# Shaping a minibinder for a bacterial BRCT domain-containing protein

The target is a BRCT domain-containing protein from Bacteroidales, and the sequence used may represent just one of its domains.

Target sequence: MDDQPKTNNNYFNQPSEDVLEENEEHLSNYQITQNELENIDLIGKGIVITGNFSIEREEIKTFLMKIGGQIKSGITGKVDFVFAGEDCGWSKIQKINDLNQSKKANIRILNEADLNYLIKKYGI

The starting binder has 74 residues and three helices: PSKKELKKILVSTMETLQEIVDNIFPDEVEQEKREKRAGVKLSPAARARRKAIGKTITAILNIIFVITLDIINA

Predicted complex (target, then binder):
Amino acid sequence: MDDQPKTNNNYFNQPSEDVLEENEEHLSNYQITQNELENIDLIGKGIVITGNFSIEREEIKTFLMKIGGQIKSGITGKVDFVFAGEDCGWSKIQKINDLNQSKKANIRILNEADLNYLIKKYGI
Amino acid sequence: PSKKELKKILVSTMETLQEIVDNIFPDEVEQEKREKRAGVKLSPAARARRKAIGKTITAILNIIFVITLDIINA
């Protein structure tokens, strides 16, 4: 039973833990599904890469640009996909939620497993 | 310069050029904000033309990227 009062009314507010829990929920809510990933269209789409990946950042950029993606320096309404690796900043996840909730963007989040799938699919 | 260095320069240059294009031809949300601040509103035809120009320049930049990358890899 995970329905608890602290999500509705939390008097001893725990900013760090509450922020981390909120960001985990946002990450889960916007994570690309396998079906979406299998049918993804990156041509002309805005992309941000953030967090740590085992693949060199420049190699990731070159791959995504070669298949038609547009690398953006920040998360804005022009972004369609965010590739979030390890230690992705919580402020980035909050920005994604803010834009999606206000309908200024419809951003989907991809992890390194999703990136590896795309690299394998495109055979580069 | 090495192939690796040339690719880094290419990617950085294309990213910078795209940022310039995005600033000149903002998305609909940013365009509406600018219009509200300025107290003017573009006609539907003018909005469509600006959107088409921005998309065309972006497509040209991608073509330049792919061709240049192929030359570097040759």
């Amino acid at each position: 039973m995970d329905d608890q009062p602290k999500t509705n009314n939390n008097y001893f507010n725990q900013p760090s833990e509450d922020v981390l829990e909120e960001n985990e929920e946002h990450l889960s809510n916007y994570q690309i599904t396998q079906n979406e990933l299998e049918n993804i269209d990156l041509i002309g789409k805005g992309i941000v890469i953030t967090g740590n990946f085992s693949i060199e950042r420049e190699e990731i950029k070159t791959f995504l640009m070669k298949i038609g993606g547009q690398i953006k320096s920040g998360i804005t309404g022009k972004v369609d996909f965010v590739f979030a690796g390890e230690d992705c900043g919580w402020s980035k996840i909050q920005k994604i939620n803010d834009l999606n909730q206000s309908k200024k963007a419809n951003i989907r989040i991809l992890n390194e497993a999703d990136l590896n799938y795309l690299i394998k699919k495109y055979g580069i | 310069p090495s192939k690796k260095e040339l690719k880094k320069i290419l990617v950085s240059t294309m990213e910078t050029l795209q940022e310039i294009v995005d600033n000149i031809f903002p998305d609909e949300v940013e365009q509406e904000k600018r219009e509200k601040r300025a107290g003017v509103k573009l006609s539907p035809a003018a909005r469509a033309r600006r959107k088409a120009i921005g998309k065309t320049i972006t497509a040209i930049l991608n073509i330049i990227f792919v061709i240049t990358l192929d030359i570097i890899n040759a």

The site on the target includes a helical stretch bearing Glu58, Lys61, Thr62, Met65 and Lys66, followed by loop residues such as Gln70, Lys72 and Lys78. The starting binder meets it with helices 1 and 3 and the loop after helix 1. All structures and binding effects here are model predictions, and experiments might show otherwise.

Each candidate makes one or more substitutions in the best binder design so far and is compared with it.

## 1. Val29Glu/Asn62His

With Val29Glu/Asn62His, predicted binding is stronger, and both substitutions are kept. In helix 3, Asn62 hydrogen-bonds to the backbone of target Met65. His62 retains that bond, adds bonds to the backbone of target Lys66 and Gly68, and rests against the latter. Position 29 in helix 2 makes no stable contact before or after, so histidine is the likelier contributor, although the pair cannot prove it.

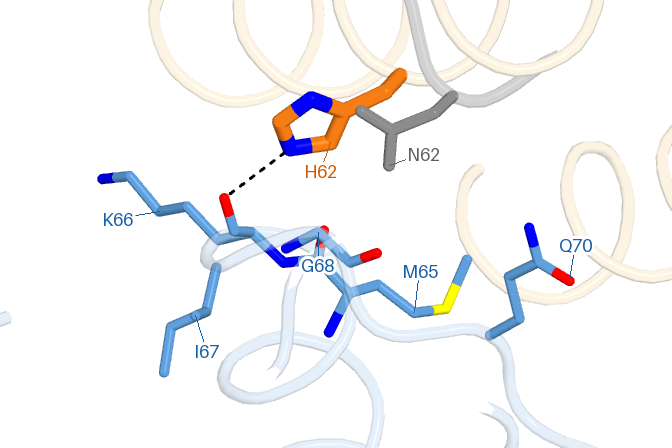
Asn62His beside target Met65, Lys66, Ile67, Gly68 and Gln70, with the old side chain gray, the new one orange and target residues blue. In every panel, a dashed line is a polar contact in that particular model; the text goes by what most predictions agree on, which may be fewer bonds.

## 2. Asp27Leu/Leu69Phe

Asp27Leu/Leu69Phe ranks far worse and is dropped. Beforehand, the binder's loop residue Asp27 lies against target Lys78, and its Leu69, in helix 3, against target Thr62 and Lys66. The candidate cannot be placed reliably on the target. Either lost charge near a lysine or added bulk could be responsible.

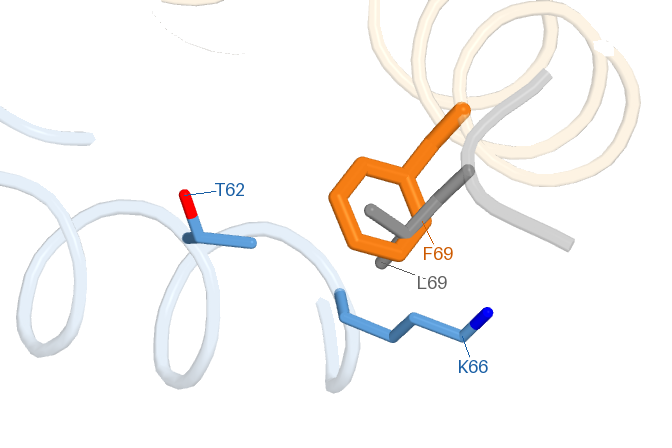
Leu69Phe with target Thr62 and Lys66.

## 3. Gln18His

Gln18His is predicted to strengthen binding and is carried forward. Gln18, in helix 1, only grazes target Gln70, whereas histidine packs against it. The flat ring probably offers a broader, less mobile contact surface.

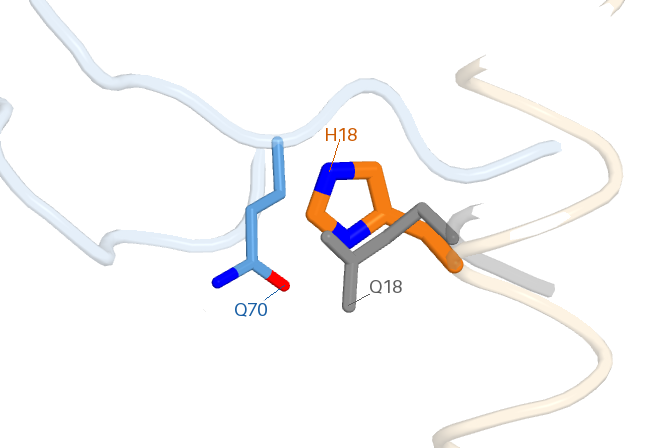
Gln18His beside target Gln70.

## 4. Glu19Leu/Asp27Glu

The modelled interface deteriorates sharply with Glu19Leu/Asp27Glu, which is discarded. Position 19 in helix 1 loses a faint contact with target Ser73, while binder residues 27 and 22 both stop packing against target Lys78. Keeping the charge at 27 does not preserve that contact here, but neither substitution can be blamed alone.

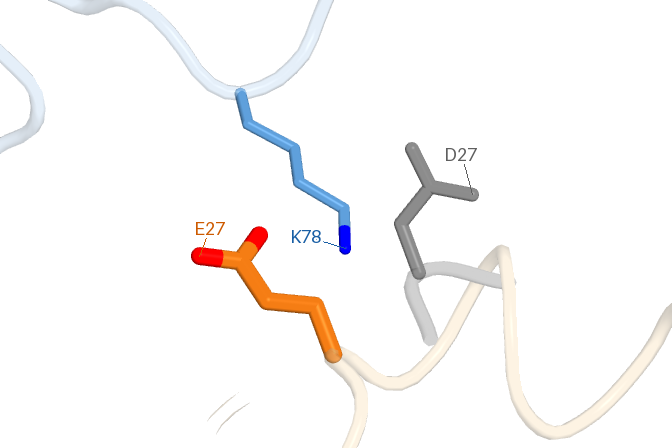
Asp27Glu with target Lys78.

## 5. Phe65Tyr

Phe65Tyr is expected to hurt binding greatly, so phenylalanine stays. From helix 3, its ring sits against target Thr62, Met65 and Lys66. Tyrosine keeps the last two contacts but trades packing on Thr62 for a hydrogen bond to its backbone. That bond may not repay the cost of stripping water from the hydroxyl and fitting it in.

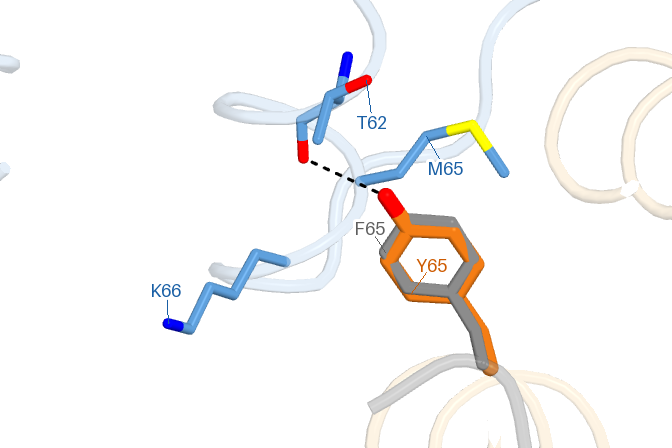
Phe65Tyr among target Thr62, Met65 and Lys66.

## 6. Val66Glu

Predicted binding is much weaker with Val66Glu, and it is rejected. In helix 3, valine hardly reaches target Lys66, while glutamate forms a salt bridge with it. However, binder His62 loses its bonds to the backbone of target Lys66 and Gly68. The new charge pair appears to displace more valuable interactions.

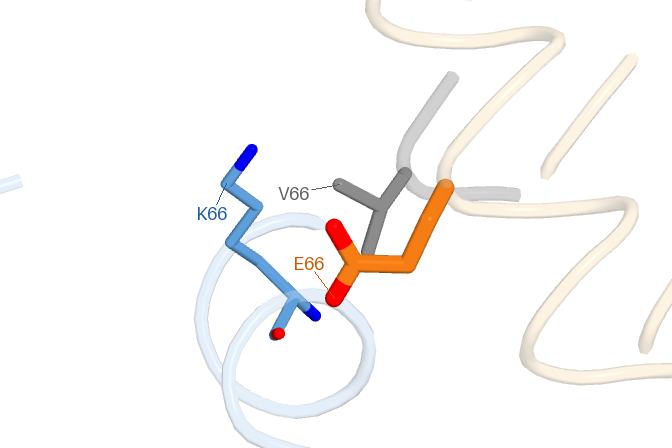
Val66Glu beside target Lys66.

## 7. Pro26Ala

Pro26Ala ranks worse and is set aside. The loop proline's light touch on target Lys78 disappears. Binder Asp27 gains a salt bridge to that lysine, but binder Asp22 stops packing against it. Proline restricts the backbone, so its role may be to position its neighbours.

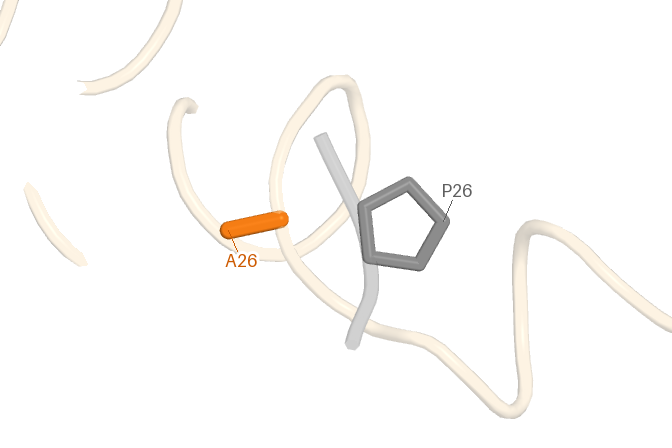
Pro26Ala, with the old binder overlaid on the new pose and no target residue near enough to draw.

## 8. Phe25Asp

Phe25Asp makes predicted binding much stronger and joins the best design so far. In the preceding design, this loop phenylalanine only brushes target Lys78. Aspartate makes both a salt bridge and a backbone hydrogen bond with it. A small acid plausibly complements the positive lysine better than a bulky hydrophobic ring does.

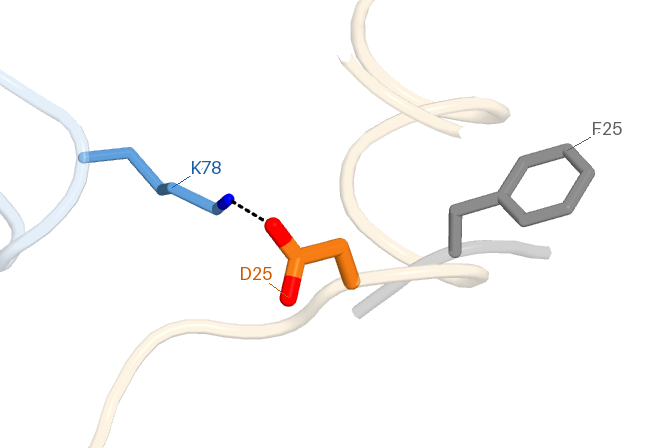
Phe25Asp beside target Lys78.

## 9. Asn73Asp

Asn73Asp leaves predicted binding about the same and is not adopted. Neither residue, near the end of helix 3, makes lasting contact with the target, so the added charge has no evident partner.

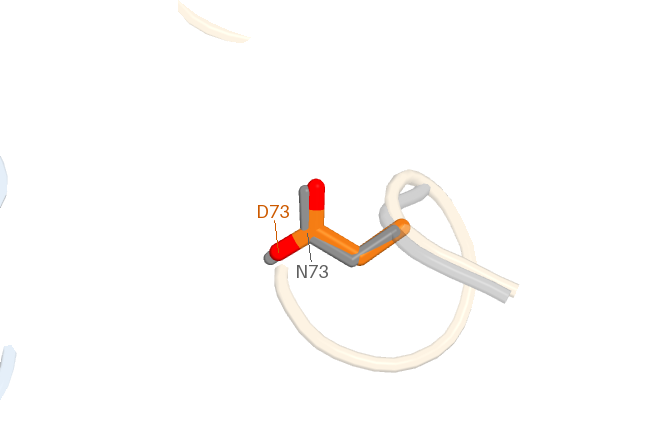
Asn73Asp, with no target residue close enough to show.

## 10. Asp22Pro

Asp22Pro is predicted to weaken binding, so aspartate remains. Late in helix 1, Asp22 forms a salt bridge with target Lys72 and leans on target Lys78. Proline scarcely reaches either. It removes the charge and, lacking a backbone amide hydrogen, may also disturb the helix.

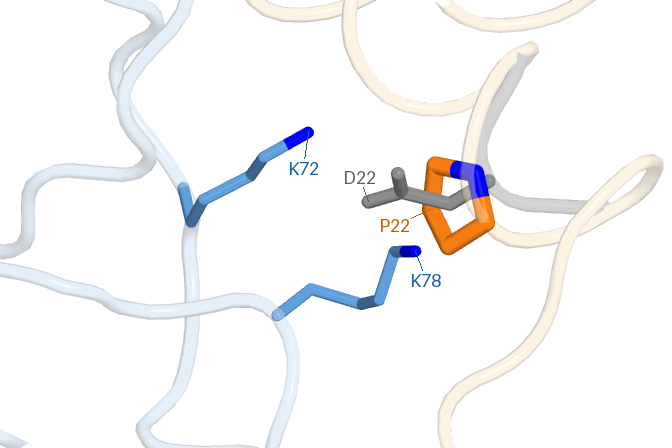
Asp22Pro with target Lys72 and Lys78.

## 11. Pro26Arg

With Pro26Arg, the modelled interface deteriorates badly, and proline is retained. Arginine gives up the slight contact with target Lys78 and finds no stable replacement. Binder Asp25 loses its backbone hydrogen bond to that lysine, and binder Asp27 loses its packing and hydrogen bond with target Gly77. As with alanine, the loop may loosen, and a positive charge near lysine could add to the cost.

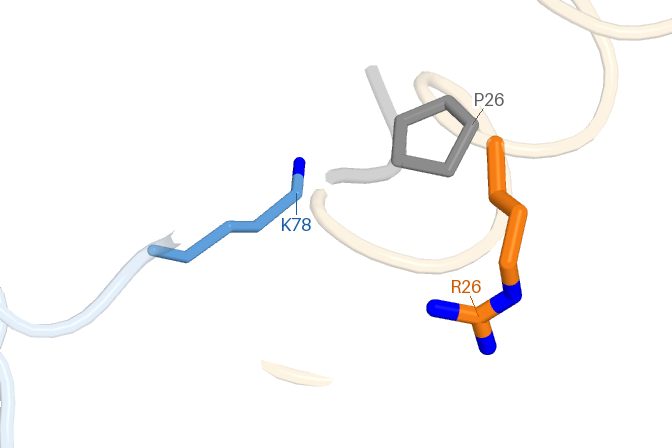
Pro26Arg with target Lys78.

## 12. His62Thr

His62Thr ranks far worse and is not kept. Histidine bonds to the backbone of target Lys66 and Gly68 and packs against that glycine, whereas threonine merely skims target Met65 and Gly68. Although polar, its short, branched side chain probably cannot span the gap.

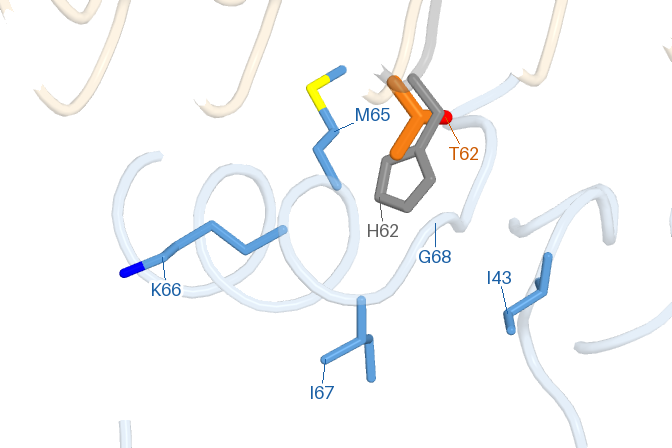
His62Thr with target Ile43, Met65, Lys66, Ile67 and Gly68.

## 13. Thr58Gly

The modelled interface improves with Thr58Gly, which is carried forward. In helix 3, threonine's packing against target Gln70 dwindles to a marginal contact. Binder Asp27 and Leu69 also stop packing against target Lys78 and Lys66, respectively. These contact changes do not explain the gain.

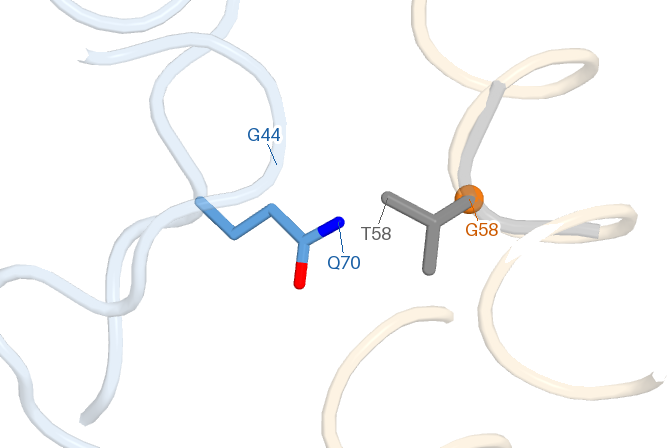
Thr58Gly with target Gly44 and Gln70.

## 14. Glu15Arg

Glu15Arg is expected to hurt binding severely and is rejected. Glu15, in helix 1, packs against target Lys61 and Ile71 and forms a salt bridge with the lysine. Arginine keeps the isoleucine contact but brings two positive charges together. Replacing attraction with repulsion likely outweighs the packing that binder Asp27 and Leu69 regain.

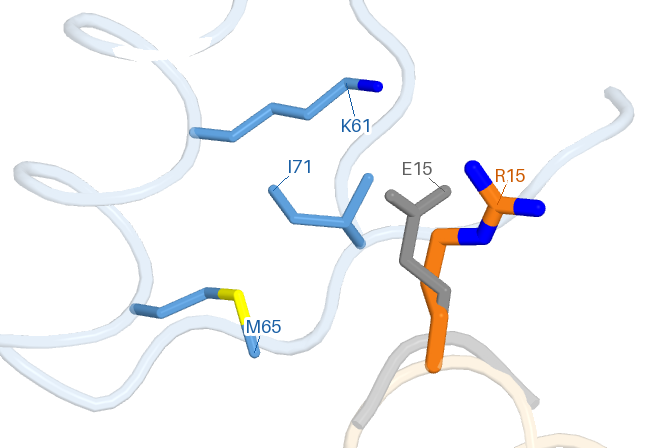
Glu15Arg among target Lys61, Met65 and Ile71.

## 15. His62Asn/Phe65Tyr

Predicted binding is weaker with His62Asn/Phe65Tyr, so neither is kept. Of histidine's contacts, Asn62 retains only the bond to the backbone of target Gly68. Tyr65 again swaps packing on target Thr62 for a backbone bond, while binder Asp27 and Leu69 recover their packing. The penalty is milder than for Phe65Tyr alone, but the parent design differs, so this does not show that asparagine compensates.

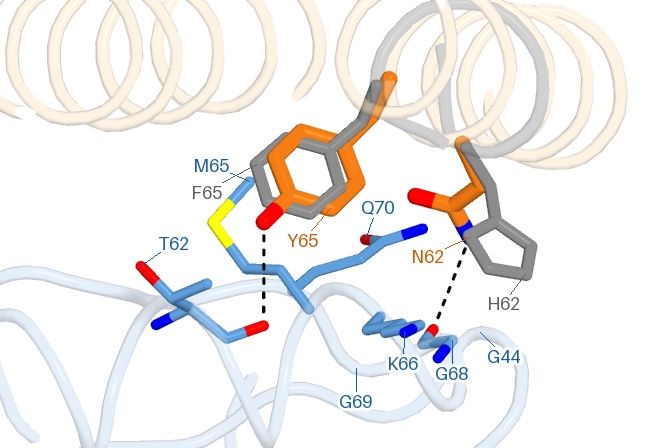
His62Asn/Phe65Tyr with target residues including Thr62, Met65, Lys66 and Gly68.

## 16. Phe65Ala

Phe65Ala is predicted to weaken binding greatly and is discarded. Alanine removes the ring that covers target Thr62, Met65 and Lys66, and no trustworthy bound arrangement emerges. Together with the tyrosine results, this suggests that the patch needs a large, wholly nonpolar side chain.

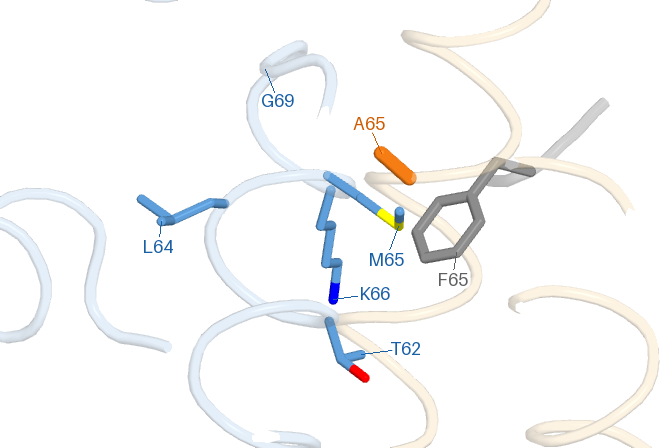
Phe65Ala overlaid on the earlier design's pose, with target residues including Thr62, Met65 and Lys66.

## 17. Asn73Asp

On the updated design, Asn73Asp again ranks about level and is left out. Position 73 still has no steady partner. A salt bridge between binder Glu32 and target Lys104 disappears, which suggests that this pair contributes little.

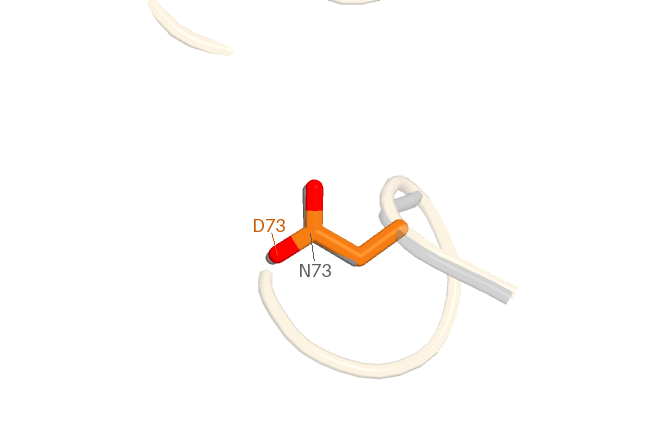
Asn73Asp, with no target residue within drawing range.

## 18. Leu69Thr

Predicted binding is essentially unchanged by Leu69Thr, and leucine stays. The smaller, polar threonine loses leucine's contact with target Thr62, so that packing seems dispensable in this design.

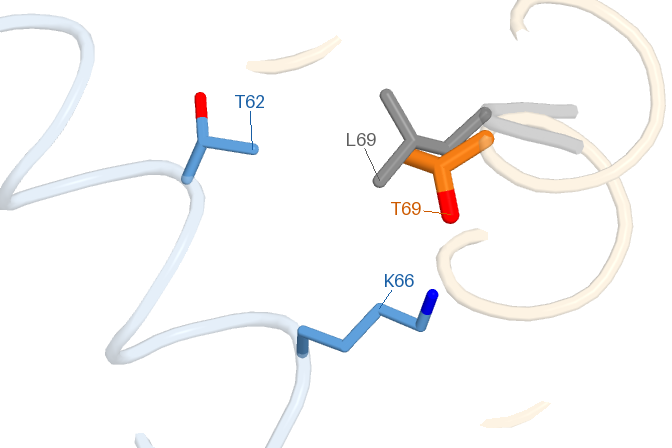
Leu69Thr with target Thr62 and Lys66.

## 19. Val11His

Val11His is expected neither to help nor to hurt appreciably, and valine is retained. In helix 1, Val11 lies against target Lys61 and Met65. Histidine adds packing and hydrogen bonds with target Glu58 and Thr62, but binder Glu15 and Phe65 lose their packing on target Lys61 and Thr62, respectively. The gains and losses may cancel.

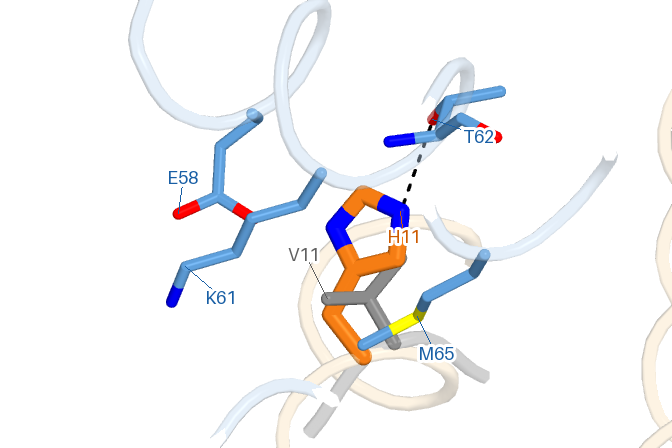
Val11His among target Glu58, Lys61, Thr62 and Met65.

## What this target wants from a binder

The best design overall is candidate 13, which carries Gln18His/Phe25Asp/Val29Glu/Thr58Gly/Asn62His. It ranks far better than the start, and its interface is predicted with confidence.

Final sequence: PSKKELKKILVSTMETLHEIVDNIDPDEEEQEKREKRAGVKLSPAARARRKAIGKTIGAILHIIFVITLDIINA

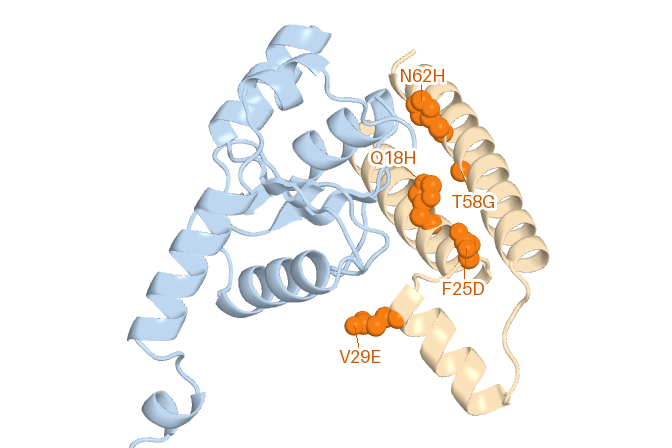
The final complex, with the target pale blue, the binder pale orange and side chains that differ from the start as orange spheres.

The predictions favor a nonpolar centre, with binder Val11, Met14 and Phe65 gathered around target Met65, and phenylalanine preferred at 65 over tyrosine or alanine. Beside it, they favor histidine at binder position 62, reaching the backbone of target Lys66 and Gly68, and at 18, against target Gln70. Glycine is preferred to threonine at binder position 58, for reasons that remain unclear.

Around this centre, the predictions favor acids facing target lysines: binder Glu15 with Lys61, Asp22 with Lys72, and Asp25 with Lys78. Binder Pro26 probably holds the acidic loop in shape. Binder Glu29 also pairs with target Lys95 in the final model, though its effect is never isolated.

The changes to avoid, on these predictions, are reversing the charge at binder position 15, placing proline at 22, replacing Pro26, shortening His62 and introducing glutamate at 66. A new salt bridge or hydrogen bond should always be weighed against the neighbouring contacts it displaces.